The target was a bacterial protein of the flavin reductase family, or possibly one domain of it. Its binding site lay mostly on helices and loops, where aromatic side chains mingled with charged ones.

Target sequence: MPEQQWSSFSSARPPFRFTDELTTSWMLVTSGKPDDLGTMTVSWGGSGFIWNHDVVFLVIRESRNTLSYLKKNPTFSLTLFDSSYHDKLYFCGRNSGRDTDKIAHCSFTPLFDGAEQTPYFDEARYALICRQLFRTTIEKDGFLDLAPQDLWEKWYNTGIHTGDKHQLIIASIEKVLSKGDPANG

The starting design was a helical minibinder of 67 residues: MKYTRRDKQIAFNYFDHFEGLIEDEKALERLDELLRKAIANDDDEAMAEFIELMDERMEDGLFDFLR

Predicted starting complex, target first:
């Protein structure tokens, strides 16, 4: 051994600054069941407090295979990894699960939490177990910025993602799992 | 020429979004290699080379704010 054990953190607010880690370390969003999972790298999003829930919000492009899992399953995990995993997170961000078995390629070990069997990865340092509360499409008519910024044109009407809108997902953080909290803690 | 991890995230998002406008397959392979190295190894020289090649292929100055 001794492999470190997972334990539940005492708060729905993880012991790291969410946006700092999301933008520097990235995270994997993972959804599905033991026999069929989808995962992808996310780097856009944040955390907050809405409807009296501690929440995360994420944006997932409609073209991403993982979105089909998020539409079928009420929960997902966000997993935060040590910086030595950046090569694998790069791979998971650049490749579609439609075309490649990303979990096998990266040698990730799926674990499953609770009644929903929410998938997460044993190689992570933290796992946020999240339940989707709200999902909507980011549409052009929601953008209030005008030229020269024109975020709609830049991110949704230029390049390979023309017409490929993000789904905005707001989810409650139901549990924070931490690796490195021994059985005595 | 030191780049933050946030700079590298921005570069990743730009590459992921705009790579389809680059027709040169060898340039795309090189860009992918450089960016992966920049991110995985925290390699500022690879990052600088990525920016130069990306701007050359895009002809848009996407990264002028980093120079």

The binder's first helix ran past target Trp26, Trp44, Arg94 and Trp155, while its second lay against target His86, Asp87 and Tyr90. All structures and binding effects described here were computed, and only experiments could confirm them. Each variant was made from, and compared with, the best design so far, called the template.

The first swap, D16Y, replaced a binder aspartate that formed a salt bridge with target Arg94. It was predicted to impair binding. The variant could not be placed reliably on the target, perhaps because a bulky neutral ring could not stand in for the carboxylate.

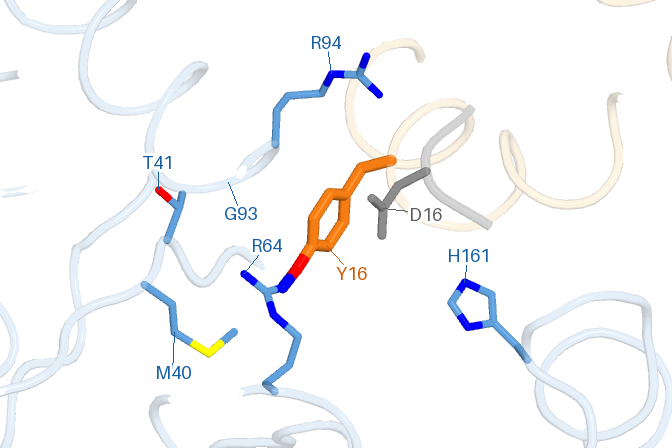
D16Y near target Arg64, Arg94 and His161, with the old side chain gray, the new one orange and target residues blue. Here and below, any dashes link polar atoms that lie close in one sampled model; the discussion ignores those that don't recur across predictions.

R36Y changed binder Arg36, which paired with target Asp87 and rested on Tyr90. The variant ranked about level with the template, which was kept. The tyrosine lay against both target residues, and this packing may have offset the loss of the salt bridge and some neighboring contacts.

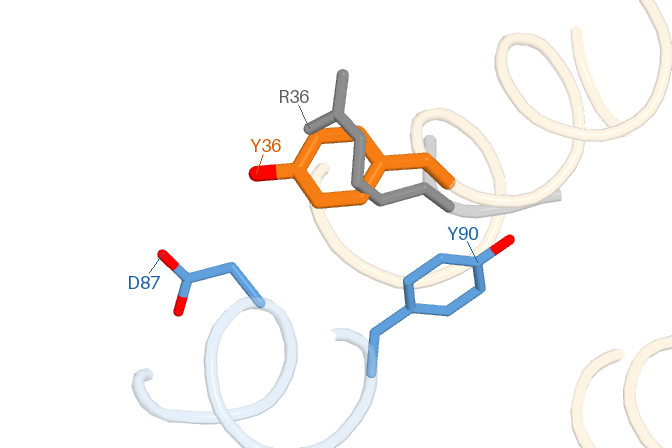
R36Y beside target Asp87 and Tyr90.

In R5M/N13D, the binder gave up Arg5, which touched target Thr24 and hydrogen-bonded to His86, and Asn13, which touched target Trp44. The pair came out ahead in the prediction and became the template. Met5 nestled against target Thr24, Trp26 and His86, while Asp13 hydrogen-bonded to target Trp44 and reached Trp155. These gains apparently outweighed lost contacts with target Arg61 and Gly159, though neither swap could be credited alone.

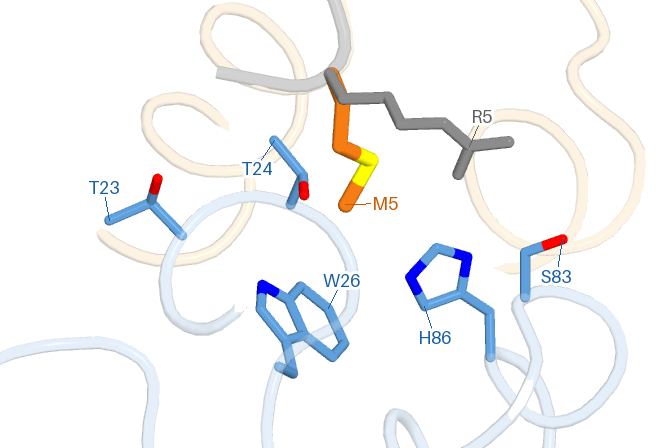
R5M among target Thr24, Trp26 and His86.

H17N altered a binder histidine that hydrogen-bonded to the target backbone at Lys154 and Thr158 and touched Trp155, Thr158 and His161. The swap was predicted to stabilize the complex and was carried forward. Asn17 kept the contacts with target Lys154 and Trp155 and added a hydrogen bond to Arg61, suggesting that a compact amide suited this polar spot. Binder Asp16 also gained a backbone hydrogen bond with target His161.

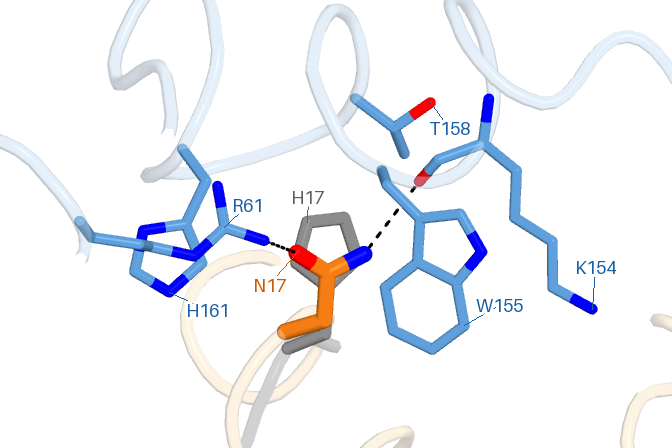
H17N among target Arg61, Lys154, Trp155, Thr158 and His161.

I51K/R57E changed two residues of the binder's third helix, neither in steady contact with the target. This variant ranked lower. The new side chains also made no lasting contact, so the interface offered no explanation; an effect on the binder's own fold was possible.

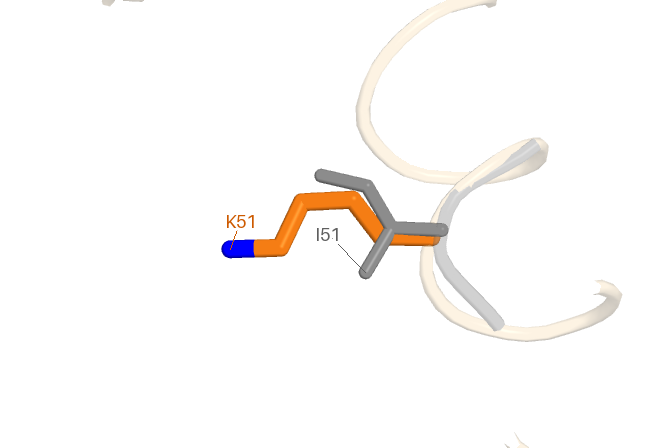
I51K, with no target residue close enough to be drawn.

R36H returned to the binder arginine that bridged to target Asp87 and lay on Tyr90. Predicted binding was essentially unchanged, and the template stayed. Histidine touched both target residues and hydrogen-bonded to Asp87, suggesting that contact here did not require a salt bridge.

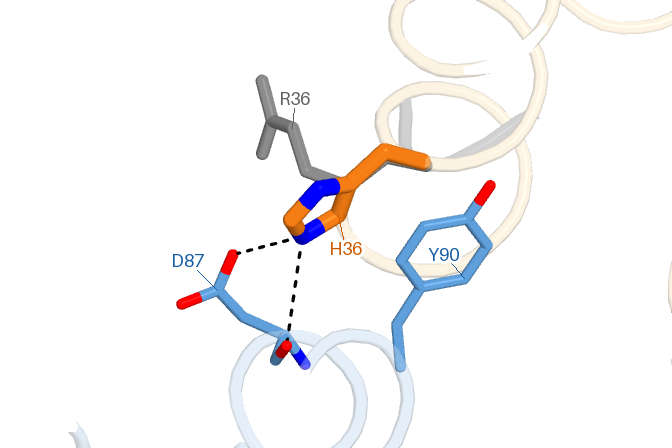
R36H beside target Asp87 and Tyr90.

Q9T shortened binder Gln9, which touched target Thr23 and hydrogen-bonded to Ser43. It was predicted to improve binding and entered the template. Thr9 hydrogen-bonded instead to target Trp26 and the backbone of Thr23. The shorter side chain may have made its bonds at a smaller cost in flexibility.

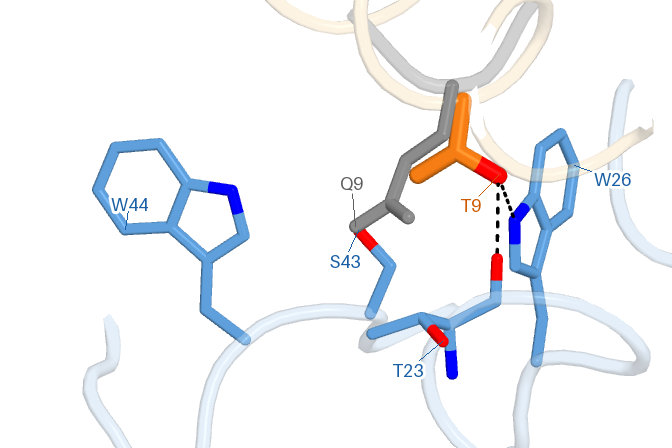
Q9T among target Thr23, Trp26, Ser43 and Trp44.

L21S removed a binder leucine that, in this template, leaned on target Gly159. The variant fell far behind in the prediction, and no dependable binding arrangement emerged. A small polar side chain probably could not supply the same nonpolar packing, whether against the target loop or within the binder.

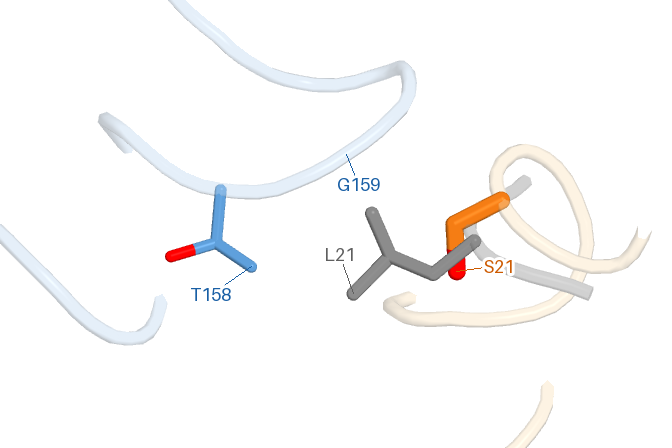
L21S laid onto the earlier design's pose, near target Thr158 and Gly159.

I39F enlarged binder Ile39, which sat against target Trp26, His86 and Tyr90. It was predicted to destabilize the complex. Phenylalanine kept those partners, but binder Met5 lost touch with target Trp26, as though the ring had crowded a shared space.

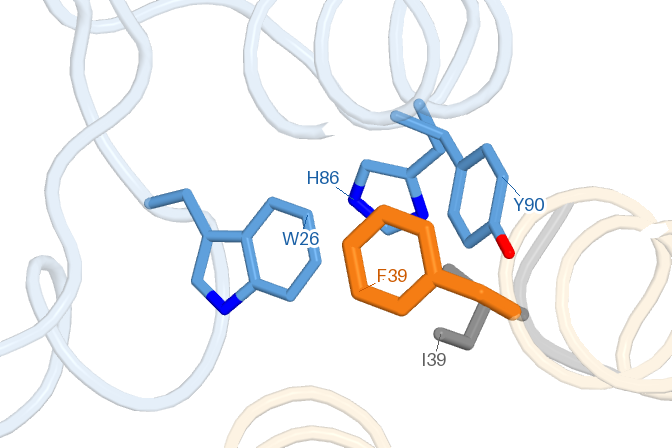
I39F among target Trp26, His86 and Tyr90.

E19D trimmed one methylene from binder Glu19, another salt-bridge partner of target Arg94. The variant ranked far lower, with its position on the target left uncertain. Since the charge was preserved, the reach of glutamate seemed to matter, although aspartate's weaker helix preference may have contributed.

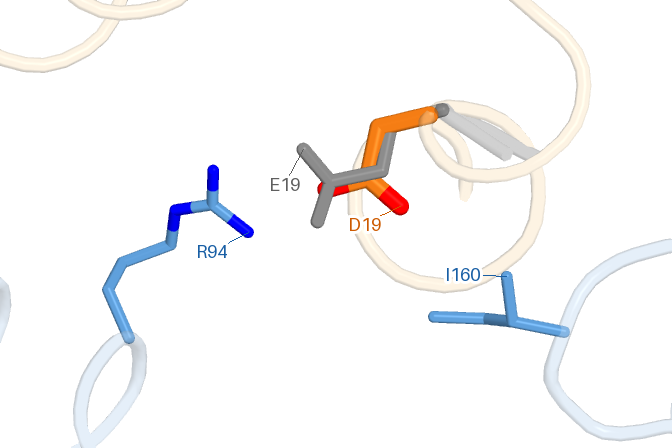
E19D laid onto the earlier design's pose, near target Arg94 and Ile160.

F12D put a carboxylate in place of binder Phe12, whose ring lay among target Trp26, Tyr90, Gly93 and Arg94. The swap was predicted to impair binding severely, and it yielded no well-defined complex. Even with arginine nearby, a small charged group was probably a poor occupant of this largely aromatic patch.

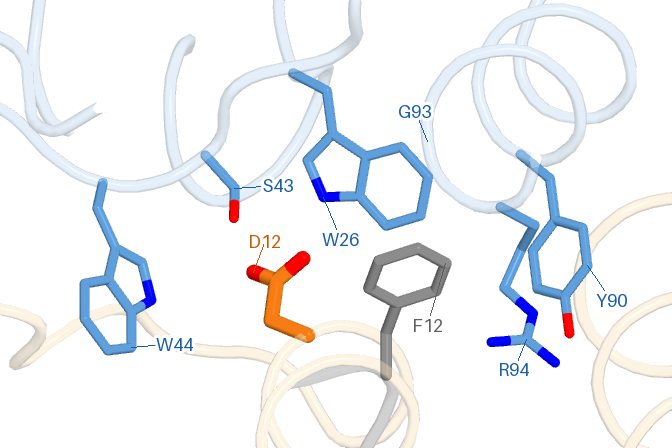
F12D laid onto the earlier design's pose, among target Trp26, Tyr90, Gly93 and Arg94.

D13N restored the binder's original asparagine where Asp13 hydrogen-bonded to target Trp44 and touched Trp155. It ranked higher and became the template. Asn13 hydrogen-bonded to target Ser43 while resting on Trp44, binder Thr9 settled against target Trp26, and binder Asp16 gained a salt bridge with target Arg64. A neutral amide seemed the better fit. This hinted that R5M had driven the earlier joint gain, but the template had changed in between.

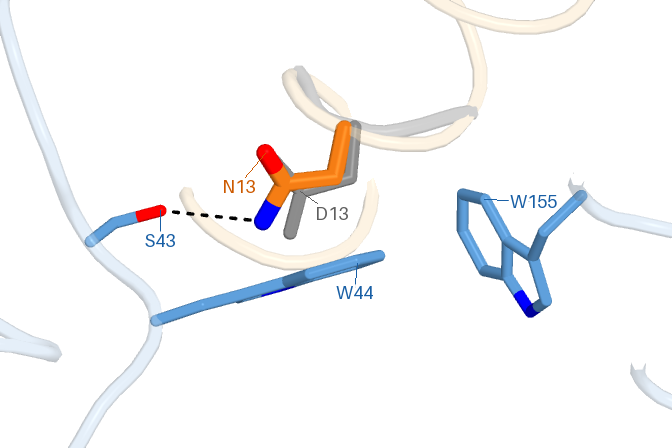
D13N beside target Ser43, Trp44 and Trp155.

N13W then exchanged that asparagine, the partner of target Ser43 and Trp44, for tryptophan. The variant came out far behind in the prediction. Trp13 still engaged both residues, but binder Asp16 lost target Arg64, and binder Leu21 lost the contact it now had with target Thr158. The large indole may have shifted the helix.

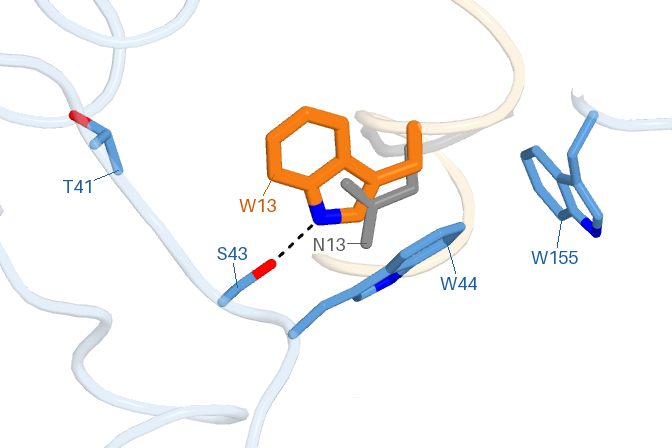
N13W among target Thr41, Ser43, Trp44 and Trp155.

F15S took away the ring of binder Phe15, which lay against target Arg94. It was predicted to destabilize the complex greatly, and the binder found no convincing placement. Aromatic faces pair well with arginine, and serine presumably offered no equivalent surface.

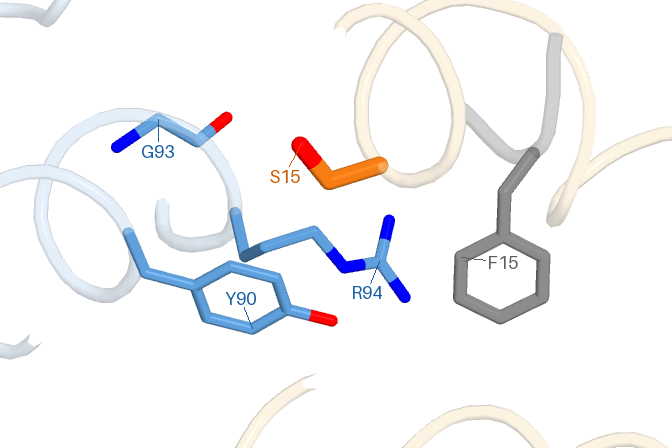
F15S laid onto the earlier design's pose, near target Tyr90, Gly93 and Arg94.

D32M replaced binder Asp32, which held target Tyr90 through hydrogen bonds and packing and formed a salt bridge with Arg94. This variant ranked far lower and could not be positioned with confidence. Methionine lacked the carboxylate, and its longer side chain may also have been hard to accommodate.

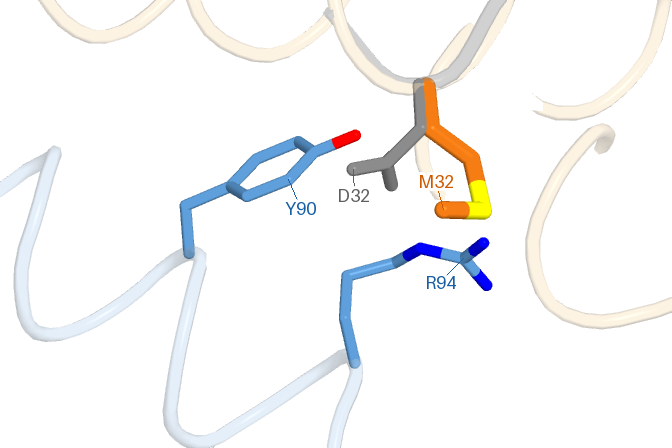
D32M laid onto the earlier design's pose, beside target Tyr90 and Arg94.

N13K/L35F changed both binder Asn13, next to target Ser43 and Trp44, and binder Leu35, which touched target Tyr90. Together the swaps were predicted to impair binding. Lys13 lay along target Trp44 and Trp155 without the Ser43 hydrogen bond, and Phe35 stayed on target Tyr90. Other contacts shifted, and the bridge to target Arg64 disappeared. Either larger side chain could have been responsible.

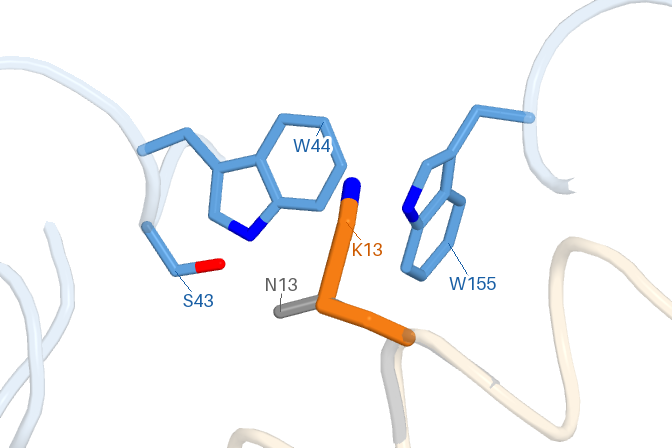
N13K beside target Ser43, Trp44 and Trp155.

L35A cut back the same binder leucine on target Tyr90. It came out behind in the prediction. Alanine still reached the tyrosine, but binder Phe12 lost contact with target Tyr90 and Gly93, and binder Thr9 no longer packed against target Trp26. Leucine therefore appeared to brace the surrounding interface.

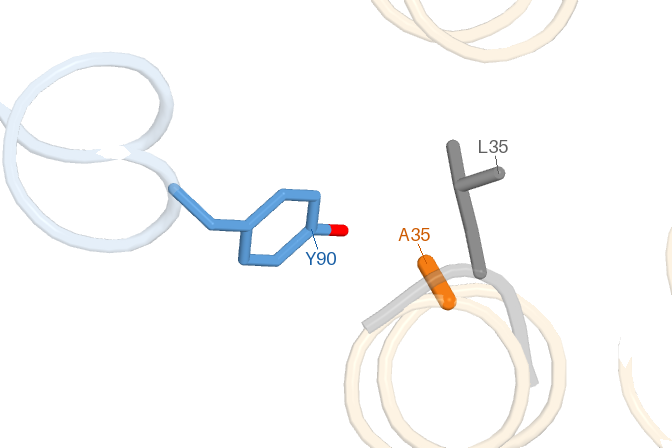
L35A beside target Tyr90.

D32G removed the side chain of binder Asp32, the partner of target Tyr90 and Arg94. The variant ranked lower. Gly32 only grazed target Tyr90, and binder Asp16 lost its bridge to target Arg64. The penalty was milder than with methionine, consistent with one cost for losing the carboxylate and another for adding bulk.

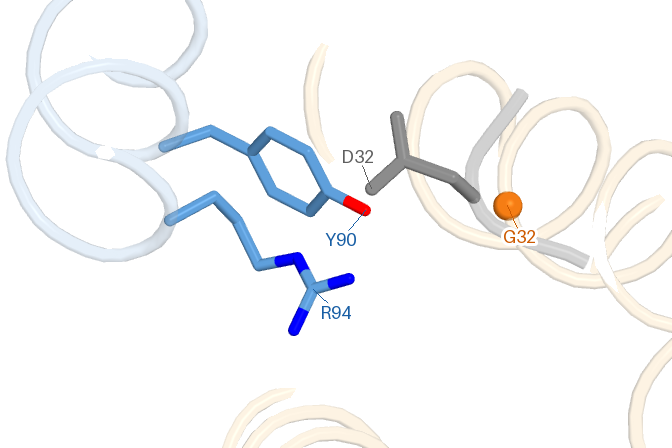
D32G beside target Tyr90 and Arg94.

The best design overall carried R5M/Q9T/H17N, ranked far higher than the start and had a confidently predicted interface: MKYTMRDKTIAFNYFDNFEGLIEDEKALERLDELLRKAIANDDDEAMAEFIELMDERMEDGLFDFLR

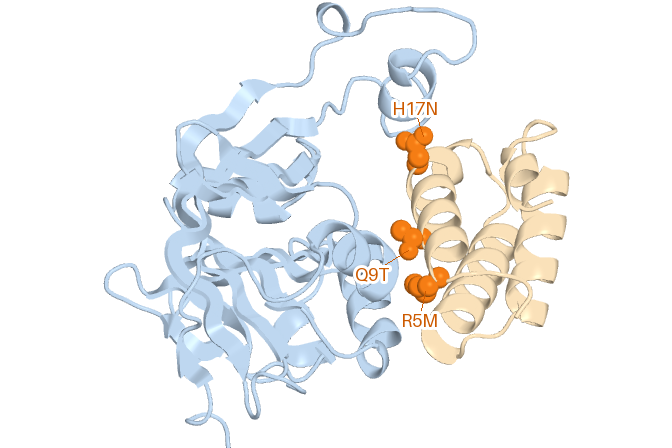
The final complex, with the target pale blue, the binder pale orange and side chains that differ from the start as orange spheres.

The predictions favored a binder organized around target Tyr90 and Arg94. Binder Phe12 and Phe15 supplied aromatic surfaces there, while binder Asp16, Glu19 and Asp32 surrounded the arginine with carboxylates. Medium-sized nonpolar side chains suited binder positions 5, 35 and 39 along the target's Trp26, His86 and Tyr90 surface, as did binder Leu21 beside the target's Thr158 loop. Compact, neutral hydrogen-bonding residues were preferred at binder positions 9, 13 and 17, facing target Trp26, Ser43 and Arg61 respectively. Binder position 36 accepted arginine, histidine or tyrosine about equally.

Within the binder, the predictions argued against removing the rings at 12 and 15, neutralizing the acids at 16 and 32, shortening Glu19, shrinking the leucines at 21 and 35, or adding bulk at 13 and 39. Even swaps in the third helix, outside the interface, could carry a predicted cost.